# Editing a minibinder against methylisocitrate lyase

The target is methylisocitrate lyase.

Target sequence: MTASMGLPDLGVITIDEVAFFIRQIARSAALPLLVDGDTGYGEALNVMHMVRTFEDAGAGAVHLEDQILPKKCGHLNGKSLVPTVDMAAKVAAARKAARDLVIVARTDAVGVDGFDAAVERARAYVEAGADAIFPEGLTSREMFEAFAAAMPGVPLLANMTEFGKTPW

Starting binder sequence: REVRRHGWLFTLPDGIHEVEATITFEDDGRVTVRAESDVDVTVAAVVIDADDNVRVYEVRSGGEIDPFAPGVRHHSAWFRVN

Structure prediction before any mutation:
Amino acid sequence: MTASMGLPDLGVITIDEVAFFIRQIARSAALPLLVDGDTGYGEALNVMHMVRTFEDAGAGAVHLEDQILPKKCGHLNGKSLVPTVDMAAKVAAARKAARDLVIVARTDAVGVDGFDAAVERARAYVEAGADAIFPEGLTSREMFEAFAAAMPGVPLLANMTEFGKTPW
Amino acid sequence: REVRRHGWLFTLPDGIHEVEATITFEDDGRVTVRAESDVDVTVAAVVIDADDNVRVYEVRSGGEIDPFAPGVRHHSAWFRVN
Repeated sequence: MTASMGLPDLGVITIDEVAFFIRQIARSAALPLLVDGDTGYGEALNVMHMVRTFEDAGAGAVHLEDQILPKKCGHLNGKSLVPTVDMAAKVAAARKAARDLVIVARTDAVGVDGFDAAVERARAYVEAGADAIFPEGLTSREMFEAFAAAMPGVPLLANMTEFGKTPW
Repeated sequence: REVRRHGWLFTLPDGIHEVEATITFEDDGRVTVRAESDVDVTVAAVVIDADDNVRVYEVRSGGEIDPFAPGVRHHSAWFRVN
């Protein structure tokens, strides 16, 4: 399993531009890439197109997130999430389109609705077809351990940079 | 000179593990990639230059490499469990 792509995305990168970079990376290395699928570039049909395109380009996994994209100046406080059922529908669409691509569902609910809500969302995404969960917003290793205990048998991935009180 | 640190936590059947990757961009165009983990992993540094050329540098956990990669516009760090 590969970790997330750290490419900057200022909203100018299209599915085709990302696929170009995936093909370039896949030619240079034989590694299964976890590619950032953002919110799926729209609704279920857009998610399916993205999944097919990325897998054909050589990606090994993709993650989708449940955050609503901010289009405004950012004066709306806090993150907003799509309803659980809408994200689950995107996950199911991704599962249906994928042949071997691993589907990772990212949830930002920890920071928005709390830990328990994030676990509840994660369970719904696994039921919809996600192979793994990427819980954003965890603030400690202990929280990651608690999330893992709440999600037995489900592969998890988290960024350590959110644990940022290390004295480095 | 610029230093970037990436870190991940992830689960395997035997428990929770972590990976850390350090990418250092030197003024002369050298890029140092280090990988540390409690398991056998490979870290890949992916860099994109101003001409959109993609270069991938792989380092196994506990290792370090210093490729020459001038003109980096974008970069990312990736890993896989071996």

Every structure and effect described here comes from computational prediction, not from measurement.

1. The T11Q, V56R, W78F variant is predicted to be a worse binder than the starting design, which remains the running best. Before the edits, binder T11 hydrogen-bonds to the backbone of target L156, binder V56 rests on target S28 and A29, and binder W78 lies against target S4, M5 and L33. The variant cannot be placed reliably on the target, so its contacts are unknown and the loss cannot be traced to one edit.

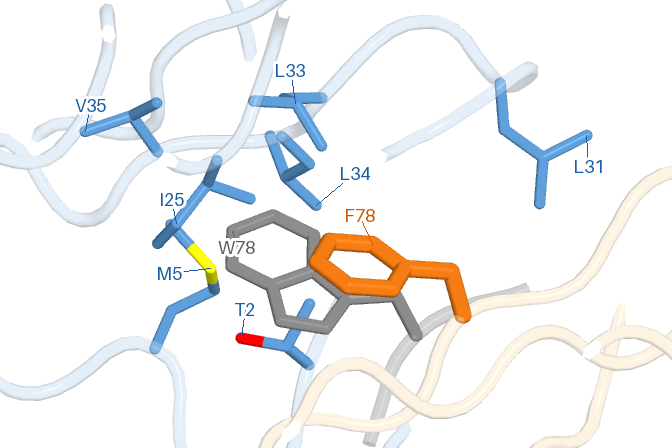
W78F near target M5, I25, L31 and L33, with the old side chain gray, the new one orange and target residues blue. Each close-up shows one of several predicted models, with close polar atoms joined by dashes; the text follows the consensus of the predictions, so the two can differ.

2. The expected consequence of F79Y and R80Q is preserved binding. On binder strand 7, F79 pairs its backbone with target T2 and A3 and presses against A3 and L157, whereas the tyrosine only grazes target L31 and L157. The glutamine keeps the arginine's contact with target L31 and adds P32, and elsewhere binder I16 gains a hydrogen bond to target R141. Losses and gains may cancel. Neither edit is kept.

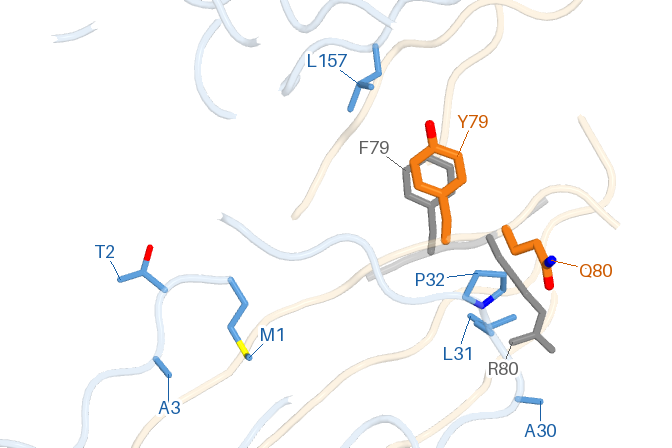
F79Y and R80Q beside target T2, A3, L31, P32 and L157.

3. Adding S76N, F79Y and V81G to the binder is predicted to make binding weaker. All three sit on strand 7, where the serine touches target G6, the phenylalanine meets target A3 and L157, and the valine brushes target M1. No dependable placement emerges for the variant. F79Y was tolerated in round 2, which casts some suspicion on the other two edits, and glycine often destabilizes a strand. The starting design stays.

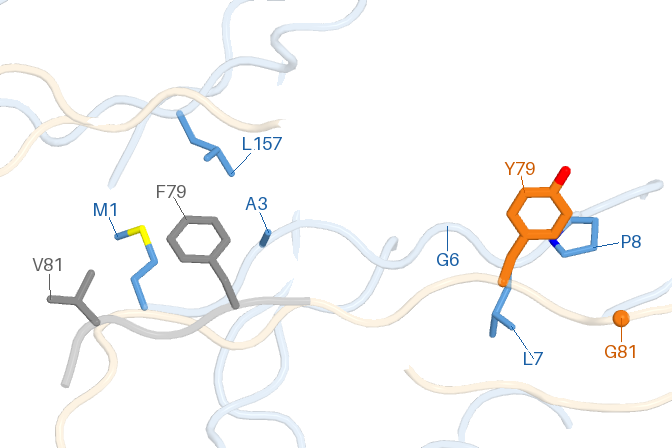
F79Y and V81G, laid onto the earlier design's pose, near target M1, A3 and L157.

4. With G7R and H74F, the binder appears in the prediction to hold the target more tightly. On strand 1, the arginine keeps the glycine's backbone hydrogen bond with target M160 and now also lies against that residue. On strand 7, the histidine's contact with target P8 gives way to a glancing one between the phenylalanine and target M5. Burying arginine's long aliphatic stem against methionine is a plausible source of the gain, though neither edit is tested alone. Both are carried forward.

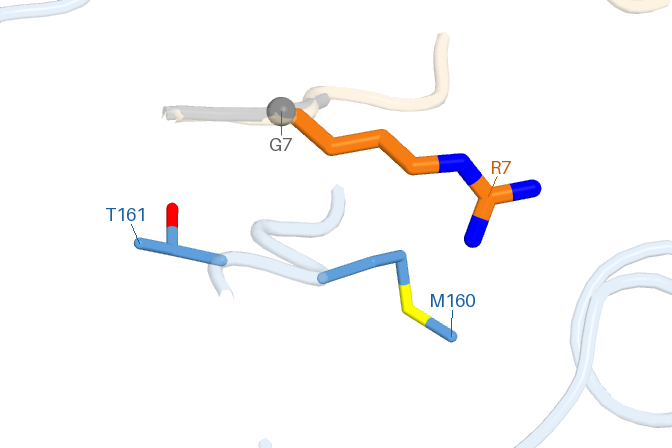
G7R beside target M160 and T161.

5. Introduced into this binder, H6F, R80A and V81P are a large improvement for predicted binding. The edited residues themselves lose contact: position 6 draws back from target T161, position 80 keeps target L31 but gives up a backbone bond to M1, and the proline has no lasting partner. However, the binder shifts, so that its R7 pairs with the backbone of target T161, its T42 reaches target L31 and its E58 meets target A29. The benefit probably comes from this reseating. The variant becomes the running best.

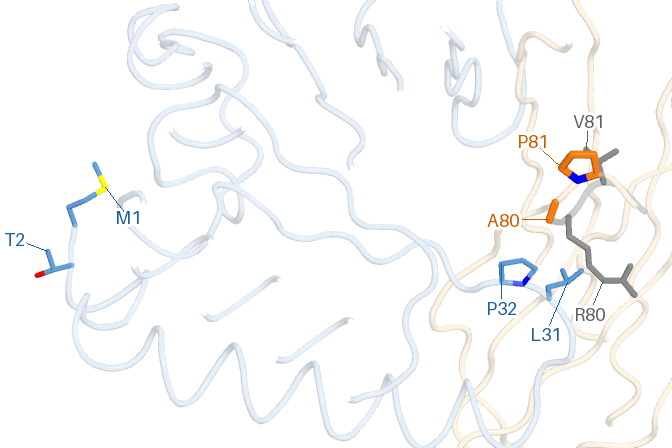
R80A and V81P near target M1, T2, L31 and P32.

6. The R5H, R7M, E58H variant is computed to be about as good a binder as the running best. Position 5 only skims target T161 either way. The methionine reproduces the arginine's contacts with target M160 and T161, suggesting that position 7 needs no charge. On binder strand 5, E58 lies along target A29, A30 and L31 and hydrogen-bonds to the backbone of the last two; histidine retains the A29 and A30 contacts and the bond to A30. The edits are not retained.

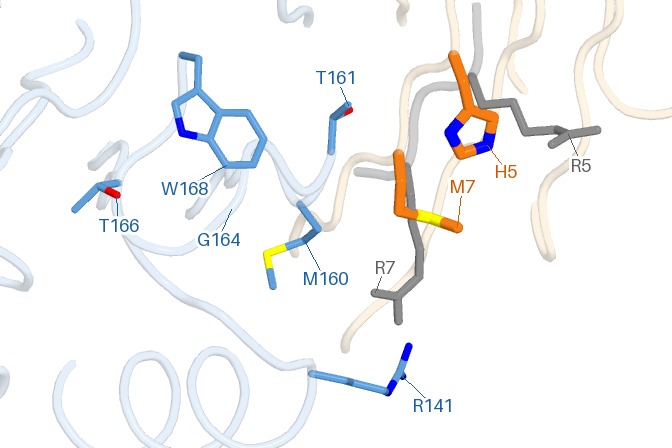
R7M and R5H near target R141, M160 and T161.

7. The predicted consequence of F10T and A44W is greatly weakened binding. Binder F10, on strand 1, covers target L157, and threonine trades that nonpolar contact for a hydrogen bond to the backbone of target L156. Position 44, on strand 4, touches target L31 as either alanine or tryptophan. The binder moves, and its R7 loses the bonds to target T161. Lost aromatic packing, crowding by the tryptophan, or both could be responsible. The running best stands.

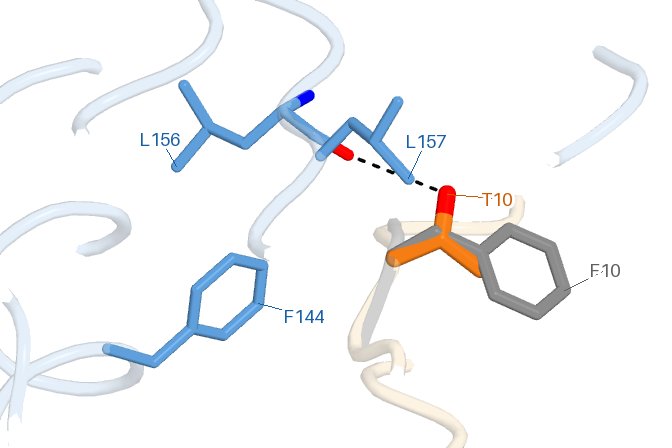
F10T beside target F144, L156 and L157.

8. Adding F6H, E58M and A80L to the binder is expected to make binding much weaker. The histidine regains its contact with target T161, and the leucine meets target L31 as alanine did. Methionine, lacking a carboxylate, touches only target A29 and makes neither of the glutamate's hydrogen bonds. The binder shifts and loses two gains of round 5: its R7 pairing with target T161 and its T42 contact with target L31. That seating seems partly undone, and the edits are dropped.

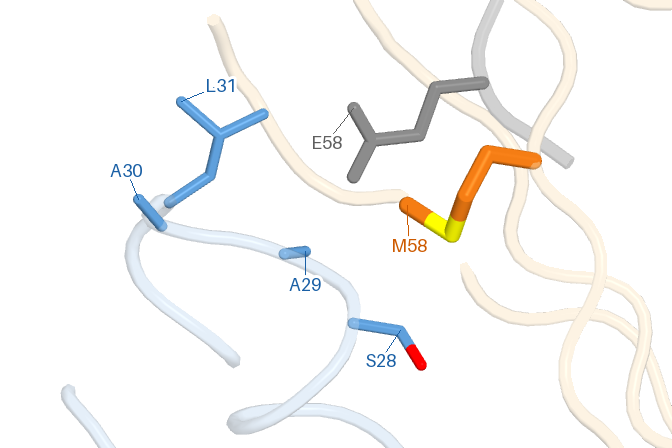
E58M beside target S28, A29, A30 and L31.

9. With I48M and E58I, the modelled binder holds the target far less tightly. Position 48, on strand 4, stays against target F21. Isoleucine at 58 only brushes target A29 and L31, and its side chain cannot hydrogen-bond to the loop's backbone. Binder V54 also loses target I25, and binder W78 loses target A29. The missing polar anchor is the likelier cause, although I48M may contribute. Neither edit is kept.

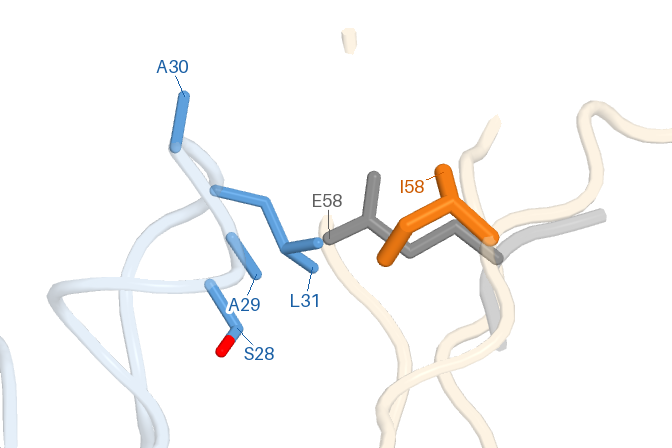
E58I beside target S28, A29, A30 and L31.

10. Introduced into this binder, F6W and A80M are a predicted setback for binding. The tryptophan settles against target T161, which phenylalanine hardly reaches, and the methionine adds target P32 to the alanine's contact with L31. Both larger residues therefore touch more of the target, and the contacts do not explain the decline. The running best is unchanged.

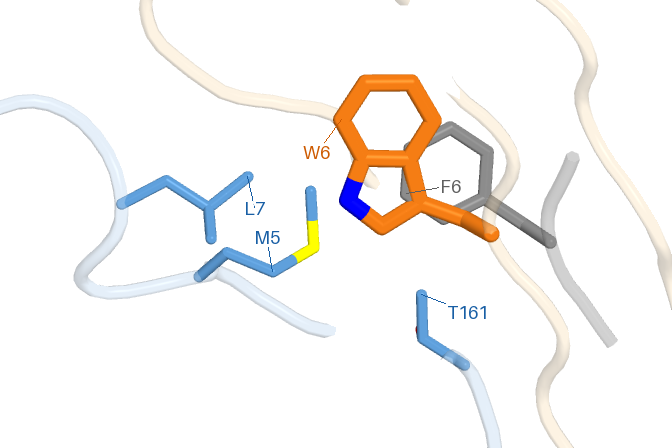
F6W near target M5, L7 and T161.

11. The L9M, E20V, E58N variant is predicted to be a far worse binder than the running best. The methionine keeps all of the leucine's partners, target R141, F144, A158 and M160, while position 20 has no persistent contact in either form. The asparagine hydrogen-bonds to the backbone of target S28 and A30 but lets go of L31, and binder I16 loses its bond to target R141. Histidine at 58 also released target L31 without a net penalty, so that loss alone is an unconvincing explanation. The variant is set aside.

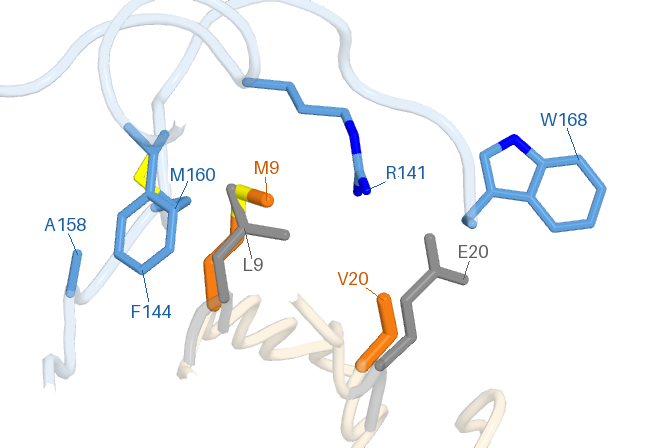
L9M and E20V with target R141, F144, A158 and M160.

12. The computed consequence of R4H, T42V and E58S is sharply weakened binding. Position 4 makes no lasting contact before or after, and valine at 42 meets target L31 as threonine did. Serine at 58 loses the target loop altogether, probably because it is too short to reach. The binder shifts, its W78 loses a hydrogen bond to target P32, and its F79 leaves target L157. Polarity without reach seems insufficient at 58. No edit is carried forward.

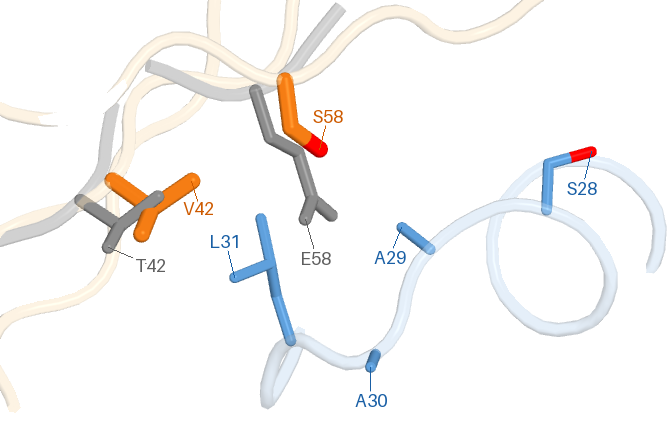
E58S and T42V beside target S28, A29, A30 and L31.

13. Adding T42W and W78Y to the binder should, by prediction, make binding much weaker. In the running best, W78 nestles among target I25, A29, L31 and L33 and hydrogen-bonds to the backbone of P32. Tyrosine keeps only target L31 and L33, suggesting that the site suits the broad face and NH donor of an indole. The new tryptophan at 42 still touches target L31, but its bulk may add to the harm, as binder E58 loses contact with target A30. Both edits are discarded.

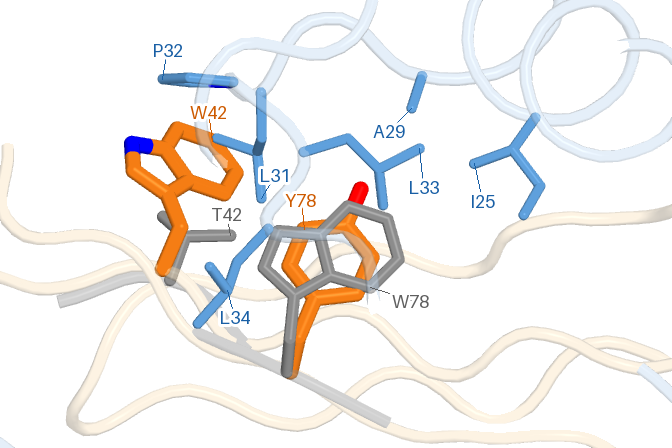
W78Y and T42W among target I25, A29, L31, P32 and L33.

14. With L9I and I16A, the binder is expected to hold the target far less tightly. Isoleucine at 9 keeps the leucine's contacts and adds packing against target A158. On strand 2, alanine at 16 retains the backbone bond to target R141 and the contact with F144, but no longer reaches E145. Thinner coverage of this target helix may be the cost, or the β-branched residue at 9 may fit less well; the round does not separate them. The running best stays.

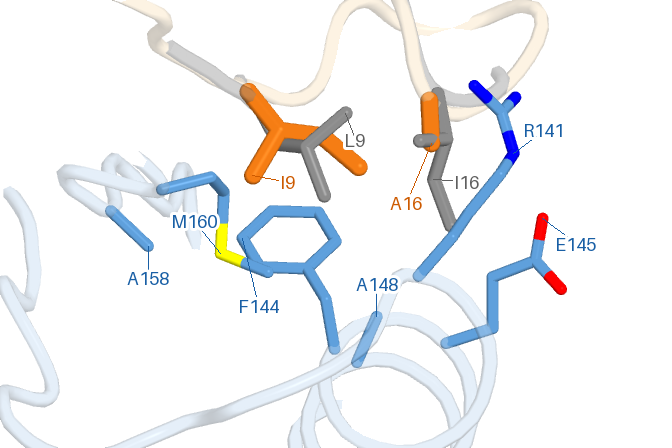
L9I and I16A near target R141, F144, E145 and A158.

15. Introduced into this binder, E18D, T42V and A80F are a large setback for predicted binding. Binder E18, on strand 2, forms a salt bridge with target R141 that aspartate, one methylene shorter, does not make. The valine only skims target L31, while the phenylalanine spans L31 and P32. The binder shifts, bringing its R7 close to the similarly positive target R141. Exchanging an attraction for a repulsion plausibly hurts, as may bulk at 80. The edits are not kept.

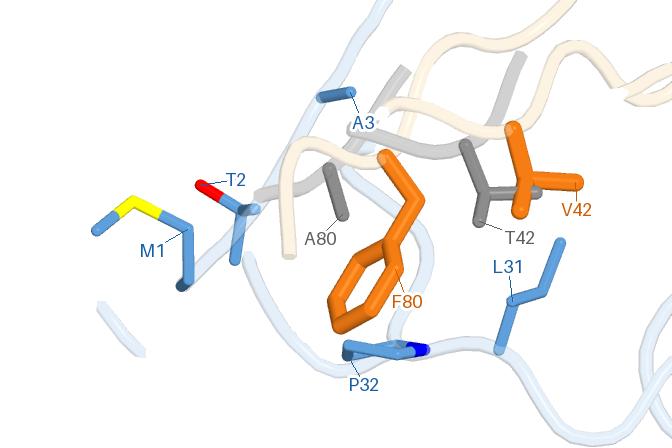
A80F and T42V near target M1, T2, A3, L31 and P32.

16. The F6I, L9I, E58K variant is computed to be a far worse binder than the running best. Position 6 remains peripheral, and isoleucine at 9 adds packing with target A158 and W168. The lysine hydrogen-bonds to the backbone of target A29 in place of A30 and L31, consistent with a donor being unable to stand in for an acceptor. Binder V54 loses target I25. L9I also featured in the loss of round 14 and may share responsibility. The variant is dropped.

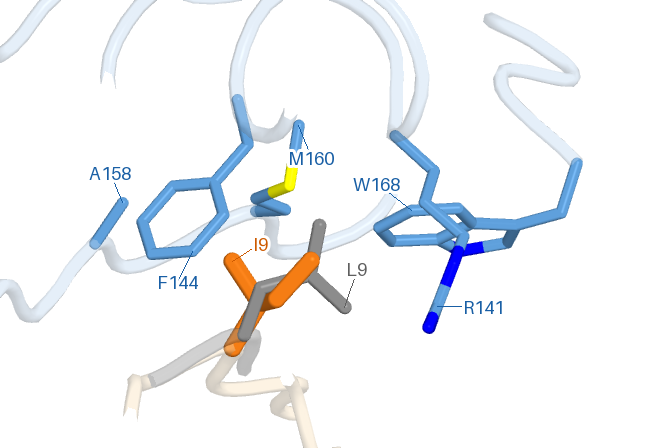
L9I among target R141, F144, A158, M160 and W168.

The best design overall is that of round 5, which carries H6F, G7R, H74F, R80A and V81P and is predicted to bind far better than the start.

Final binder sequence: REVRRFRWLFTLPDGIHEVEATITFEDDGRVTVRAESDVDVTVAAVVIDADDNVRVYEVRSGGEIDPFAPGVRFHSAWFAPN

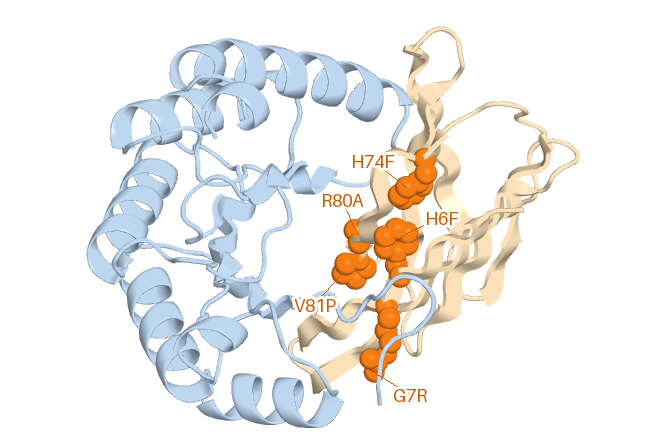
The final complex, with the target pale blue, the binder pale orange and the side chains from H6F, G7R, H74F, R80A and V81P as orange spheres.

The predictions favor a binder whose first strand pairs with the target backbone from L156 to T161, through binder positions 7, 9 and 11. A long side chain suits position 7, whether arginine or methionine. Nonpolar binder L9, F10 and I16 cover target F144, L157 and M160 between them, and glutamate at binder position 18 has the length to reach target R141.

On the target's other patch, binder V46, I48, V54 and V56 offer aliphatic side chains to the helix bearing F21 and I25. For the target loop that follows, the predictions favor tryptophan at binder position 78, small residues at 42, 44 and 80, and a polar residue at 58 that reaches the backbone: glutamate, with histidine tolerated.

They disfavor variants with nonpolar residues, serine, asparagine or lysine at 58, bulky hydrophobic additions around target L31, substitutes for leucine at 9, or smaller residues at 10, 16, 18 and 78. Because every round combines edits, each of these single-position preferences is an inference.